# Nanobody mutants against a Streptomyces DUF3846 domain-containing protein

Target sequence, possibly a single domain of the protein: MHALRIDPDATVTDLNLPAPDAHSAIQEHVGSDAVDQAVYHRRAVLLIHGSGLKLGLPQNLAAWALASAWRGMPLYPLAGPIVITGRTTSGDMAALDNDLA

Starting nanobody, numbered sequentially along the chain: EVQLVESGGGLVQPGGSLRLSCAASRFDISKAYMYWVRQAPGKGLEWVSEIDPDSGSTKYPDSVKGRFTISRDNAKNTLYLQMNSLRPEDTAVYYCAALDIYRDEGTFVLKFYRGQGTLVTVSS

Predicted complex (target, then binder):
């Protein structure tokens, strides 16, 4: 399952998440058992550290900028590594589509 | 390489005005989401303005709305932030940033750039 990882240093990494273990792989990439989901595009889901701001993780300005652009207005600050996956019309997690821009 | 270079920071009294500039090289600012963000001493990054590609739509948080104006001059490839009615809490390093999103041969491409910052101090 194609996804993106965006790090606070603005590094963007393509991921291929294993279908049966995608949840666990996301937890490892984000660095938390508690992962928040945020939706700012009908075809994408942001997977975010649930306590990243409280724990003082580095702010993720690149992921913030992307999510703000999708939302059409600026977001709350984001922190830590962030994973982005696709989203089906029913709202389920899916492979990230290449034409989201 | 892409460069964003901020200038125009300095010391100003409360109620004063400053205009910041961000000169871009090897990068077309008219095609990107452009931002001003700031970092106050001991604080995290805070977004303070955005201008969208194409439409040129501008957005601001309530803390600066009505006082700050983002603009761009595409002929000079330069982004501006006009700051009026400055307050001590506006003291920060101000950064210019760019988000470039496009499709390259069916691949989603994301590039993010940030300048080195320019210091604005608002004090008596």
């Amino acid at each position: 399952m194609h996804a993106l990882r965006i790090d606070p240093d603005a590094t963007v990494t393509d991921l291929n998440l294993p279908a049966p273990d995608a949840h666990s792989a996301i937890q490892e990439h984000v660095g938390s058992d508690a992962v928040d989901q945020a939706v700012y595009h009908r075809r994408a889901v942001l997977l975010i550290h649930g306590s990243g701001l409280k724990l003082g993780l580095p702010q993720n300005l690149a992921a913030w900028a992307l999510a703000s652009a999708w939302r059409g207005m600026p977001l709350y600050p984001l922190a830590g590594p962030i994973v982005i996956t696709g989203r089906t019309t029913s709202g389920d997690m899916a492979a990230l589509d290449n034409d989201l821009a | 390489e892409v460069q964003l270079v901020e200038s125009g920071g300095g010391l100003v009294q409360p109620g004063g005005s400053l205009r910041l500039s961000c000169a871009a090289s090897r990068f077309d600012i008219s095609k990107a989401y452009m931002y001003w963000v700031r970092q106050a001493p001991g604080k995290g990054l805070e977004w303070v303005s955005e201008i969208d590609p194409d439409s040129g739509s501008t957005k601001y948080p309530d803390s600066v709305k009505g006082r700050f104006t983002i603009s761009r001059d595409n002929a000079k490839n330069t982004l501006y932030l006009q700051m009026n009615s400055l307050r001590p809490e506006d003291t920060a390093v101000y950064y210019c940033a760019a988000l470039d999103i496009y499709r390259d041969e069916g691949t989603f491409v994301l590039k993010f750039y940030r300048g080195q910052g320019t210091l604005v101090t608002v004090s008596s």

Every structure and outcome here was computed as a prediction of the interface, and none was measured in a laboratory.

## 1. Y33G and I101L

The mutant combining Y33G in CDR1 and I101L in CDR3 was predicted to bind far more loosely than its parent, the starting design. Binder Tyr33 had rested on target Ala69, and binder Ile101 on target Leu66 and Ala101. The mutant could not be placed reliably. Removing the aromatic ring may have uncovered the target helix, but the edits were not separated.

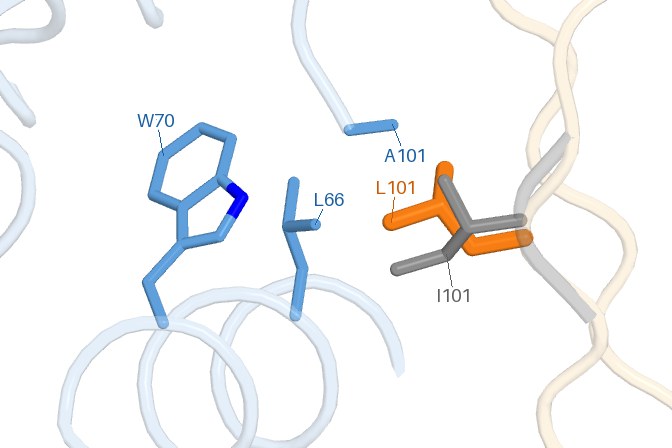
I101L beside target Leu66, Trp70 and Ala101, with the old side chain gray, the new one orange and target residues blue. Here and below, any dashes link polar atoms that lie close in one sampled model; the text goes by what most predictions agree on, which may be fewer bonds.

## 2. F112W

The predicted interface for F112W was far worse than the parent's. Phe112 of CDR3 had fitted among target Ala10, Leu61, Ala62 and Ala65, whereas tryptophan gave no dependable pose. This hydrophobic patch probably lacked room for the larger indole ring.

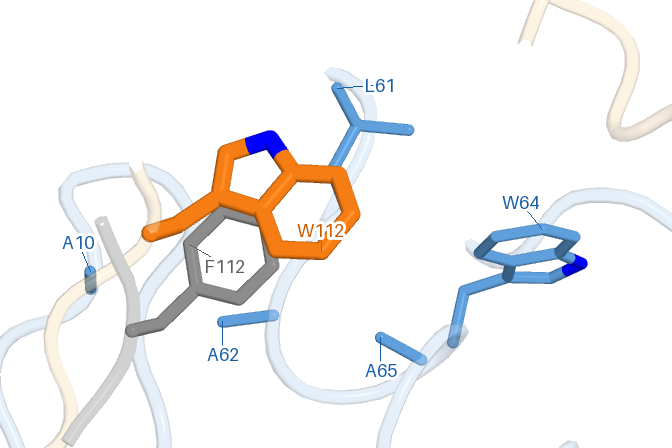
F112W among target Ala10, Leu61, Ala62, Trp64 and Ala65.

## 3. Y35V and F108Q

For the Y35V and F108Q mutant, predicted binding deteriorated sharply. Binder Tyr35 had lain against target Trp64 and Ala65, hydrogen bonding to the latter's backbone, while binder Phe108 had met target Leu4, Asn98 and Ala101. Both aromatic rings were removed and no trustworthy pose emerged, so neither edit could be blamed alone.

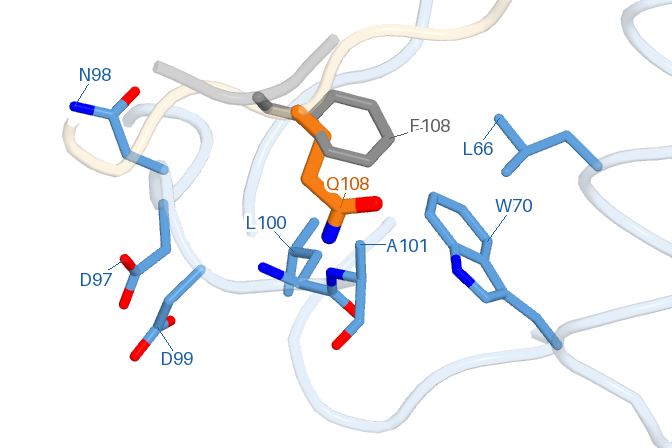
F108Q laid onto the parent's pose, near target Leu66, Trp70 and Asp97 to Ala101.

## 4. K59F and L110F

After K59F and L110F, the binder was expected to hold the target more tightly, and this mutant became the parent. In CDR3, Leu110 had reached only target Leu66, but Phe110 also reached Ile6 and Val12 on the target's strands. In CDR2, Phe59 kept the lysine's contact with target Met73 and added Pro74.

Elsewhere, binder Arg103 gained a hydrogen bond to the backbone of target Asp99, binder Tyr35 lost its hydrogen bond, and binder Leu99 and Ile101 eased away from target Leu66. Broader hydrophobic coverage plausibly outweighed these losses.

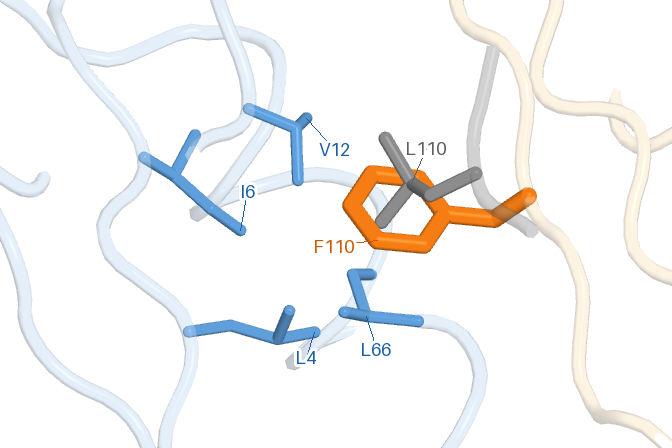
L110F beside target Leu4, Ile6, Val12 and Leu66.

## 5. Y35F and F108S

Together, Y35F and F108S were predicted to leave the nanobody binding much less tightly. Binder Phe35 still met target Trp64 and Ala65. Binder Phe108, which now lay against target Asp99 and Leu100, gave way to a serine that kept the Leu100 contact and the main-chain hydrogen bond with target Asn98. The serine also bonded to the target backbone from Asp99 to Ala101. These bonds apparently could not make up for the missing ring, the missing tyrosine hydroxyl, or both.

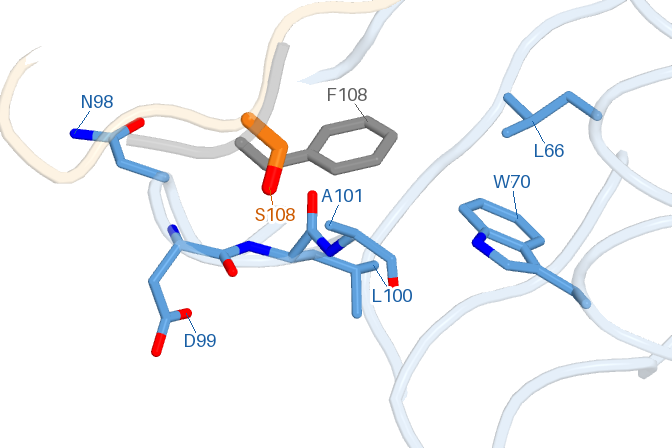
F108S near target Leu66, Trp70 and Asn98 to Ala101.

## 6. Y33M and G106R

The Y33M and G106R mutant was modelled as far less able to bind. Binder Tyr33 had covered target Ala69, while Gly106 of CDR3 had only grazed target Asn98 and Asp99. With no reliable pose, the loss could have reflected either the removed ring or the bulky arginine.

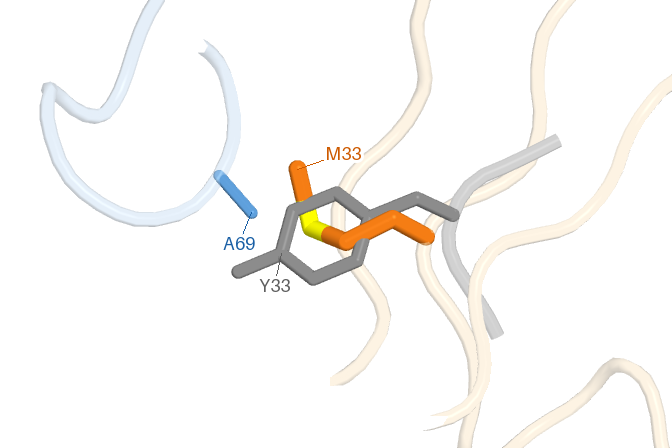
Y33M beside target Ala69.

## 7. F59I and I101L

The F59I and I101L mutant was about indistinguishable from the parent in predicted binding and was not carried forward. Binder Ile59 kept target Pro74 but lost Met73. Binder Leu101 settled against target Leu66, which the isoleucine had only brushed. Either these hydrophobic exchanges mattered little or their effects cancelled.

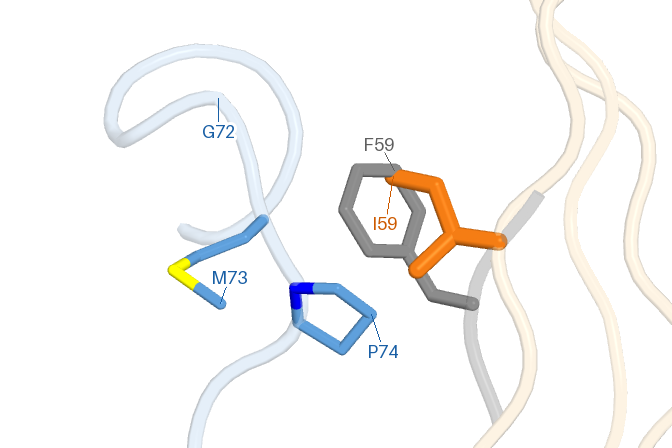
F59I beside target Gly72, Met73 and Pro74.

## 8. Y35L and F112W

The computed interface for Y35L with F112W was much worse than the parent's. Binder Tyr35 and Phe112 had shared the target helix between Leu61 and Ala65, and the mutant found no convincing placement. F112W had already fared badly alone, so the cost of Y35L remained unknown.

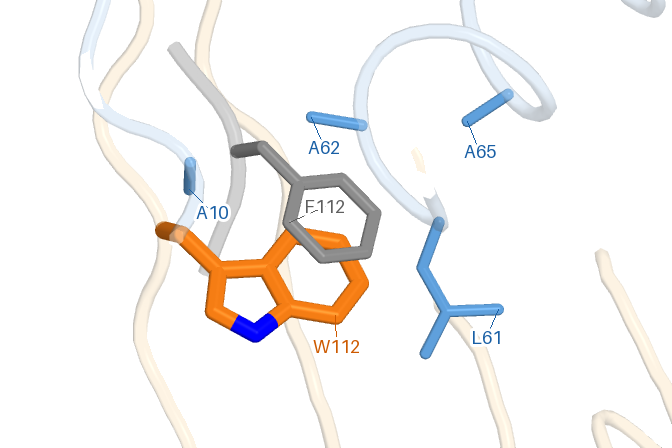
F112W among target Ala10, Leu61, Ala62 and Ala65.

## 9. L99Y

For the L99Y mutant, modelled binding deteriorated greatly. Leu99 of CDR3 had sat against target Ala65, and with tyrosine the pose became uncertain. A longer, rigid side chain with a polar tip probably fitted poorly so close to the helix.

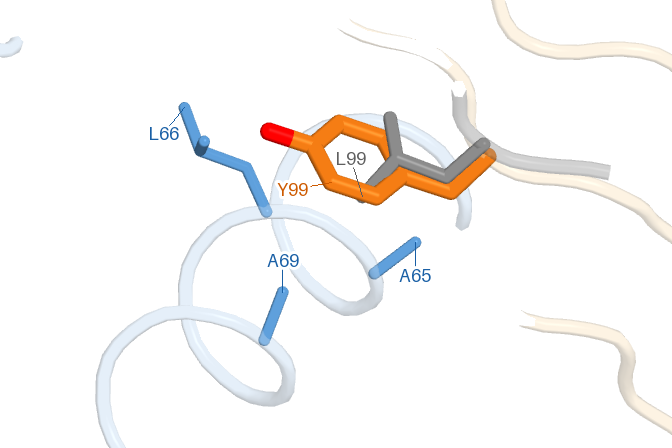
L99Y facing target Ala65, Leu66 and Ala69.

## 10. D52E

After D52E, the binder was predicted to grip the target more tightly, making this mutant the new parent. Asp52 of CDR2 had made no steady contact, whereas Glu52 just reached target Gly72. Binder Glu50 also came to rest on target Pro74. Since the charge was unchanged, the extra methylene may have helped CDR2 settle against this target loop.

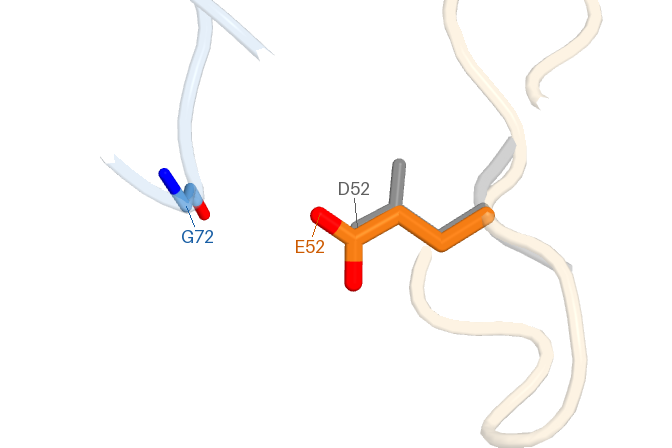
D52E near target Gly72.

## 11. F108W

In the prediction, F108W left the nanobody binding far less tightly. Binder Phe108 had touched target Trp70, Asp99 and Leu100, with a main-chain hydrogen bond to Asn98. Tryptophan lost Trp70 and bonded to Asp99 instead, while binder Arg103 lost its own bond to that residue. The larger ring seemed to shift CDR3 along the end of the target chain.

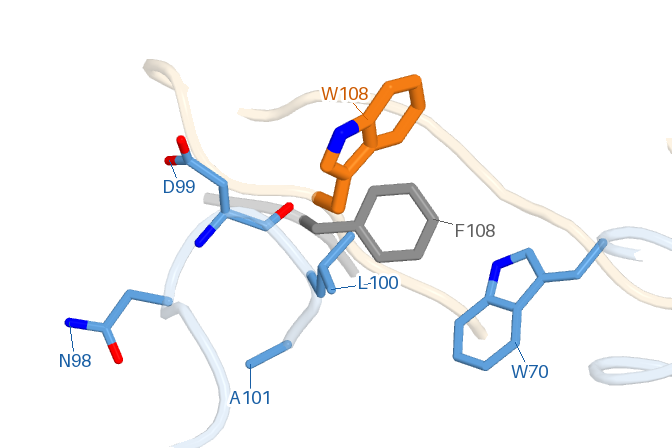
F108W near target Trp70 and Asn98 to Ala101.

## 12. D28A and F59K

The D28A and F59K mutant was expected to be better able to bind, and it became the parent. Neither aspartate nor alanine at binder position 28 made steady contact, and the restored Lys59 kept target Met73 but gave up Pro74. The contacts did not explain the gain. Both edits made the binder's net charge more positive, which might have suited an acidic target.

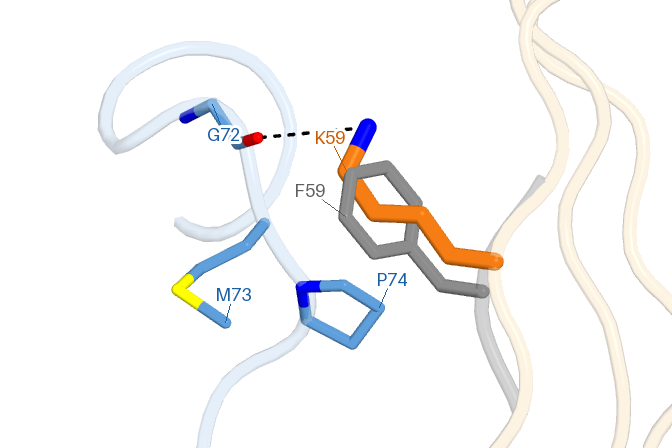
F59K beside target Gly72, Met73 and Pro74.

## 13. G106R

G106R was predicted to give a far looser complex than the parent. Like the glycine, binder Arg106 only skimmed target Asn98 and Asp99. Binder Leu45 lost its packing against target Gln59, while binder Ile101 gained target Leu66. These small shifts explained little, though arginine may have restricted the shape of CDR3.

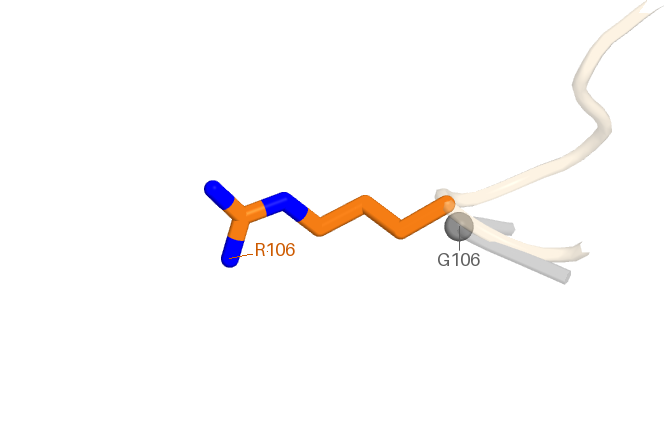
G106R, with no target residue close enough to be drawn.

## 14. E52K and G106D

The modelled interface for E52K with G106D was far poorer than the parent's. Binder Lys52 hydrogen bonded to the backbone of target Gly72, and the backbone of binder Asp106 to target Asn98, where both contacts had been slight. However, binder Arg103 lost its bond to target Asp99, and binder Leu45 its packing on target Gln59. The new bonds may have come at the expense of the wider fit.

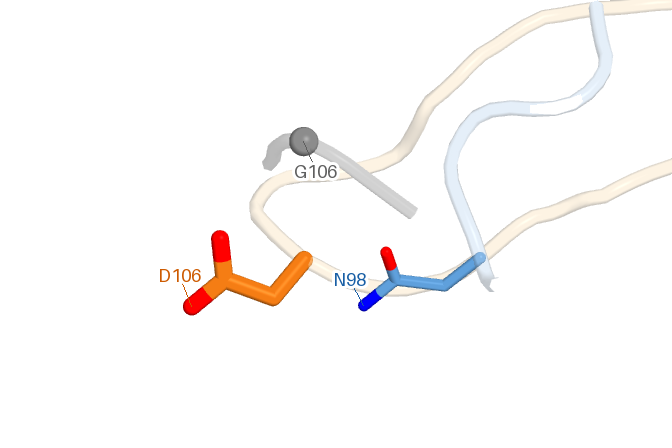
G106D beside target Asn98.

## 15. R103K and F112I

For the R103K and F112I mutant, predicted binding fell steeply. Binder Arg103 had bonded to target Asp99 despite the like charge of target Arg43 nearby, and binder Phe112 had covered target Leu61, Ala62 and Ala65. No pose was dependable. Branched isoleucine may have replaced the flat ring poorly, although the lysine could also have contributed.

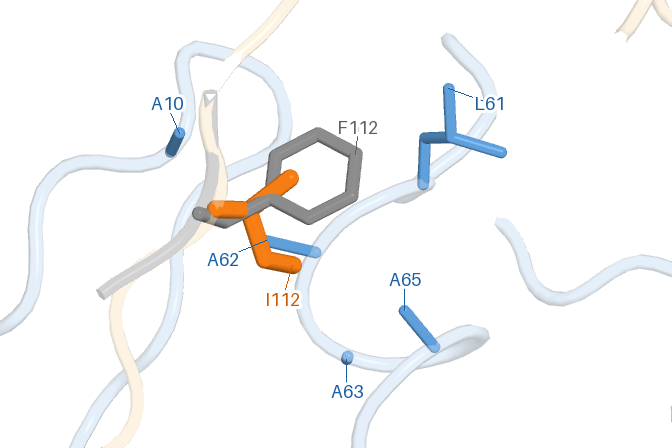
F112I laid onto the parent's pose, near target Ala10, Leu61, Ala62 and Ala65.

## 16. G106S and F108D

After G106S and F108D, the binder was predicted to hold on about as tightly as the parent, which was retained. Binder Ser106 made no steady contact, and binder Asp108 gave up target Trp70 and Leu100, only brushing Asn98. Binder Arg103 lost its bond to target Asp99. Meanwhile, binder Leu99 gained target Leu66 and binder Val109 gained target Leu4, suggesting that a rearranged CDR3 compensated for the lost ring.

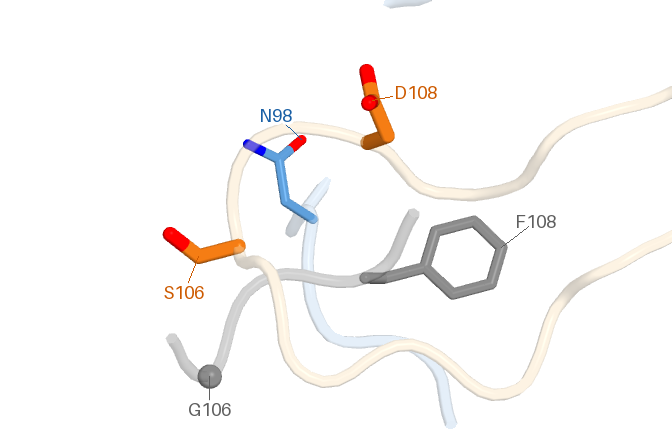
F108D and G106S near target Asn98, with the parent laid onto the new pose.

## The best design and what the predictions favored

The best design carried D28A, D52E and L110F, with position 59 back at lysine. Its interface was modelled with confidence, and its predicted binding was far better than that of the start.

Final sequence: EVQLVESGGGLVQPGGSLRLSCAASRFAISKAYMYWVRQAPGKGLEWVSEIEPDSGSTKYPDSVKGRFTISRDNAKNTLYLQMNSLRPEDTAVYYCAALDIYRDEGTFVFKFYRGQGTLVTVSS

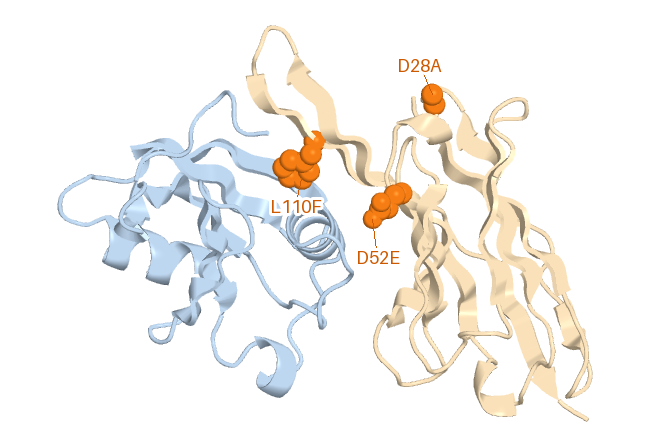
The final complex, with the target pale blue, the binder pale orange and side chains differing from the start as orange spheres.

The predictions favored closely fitted hydrophobic side chains over the target helix from Leu61 to Trp70, supplied by binder Tyr33, Tyr35, Val37, Trp47, Leu99 and Phe112. Binder Phe110 extended this surface to the target's strands, although its edit was never tested alone. At the target loop from Gly72 to Pro74, glutamate was preferred to aspartate at binder position 52, while position 59 did not need a ring. Binder Arg103 and Phe108 held the end of the target chain through packing and bonds to its backbone, though one mutant matched the parent without that arrangement.

The predictions argued against larger rings at binder positions 99, 108 and 112, and against arginine at 106. Every mutant replacing Tyr33 or Tyr35 also fared badly, always alongside a second edit. Overall, they favored preserving the size and fit of the hydrophobic contacts over adding hydrogen bonds at the edge of the interface.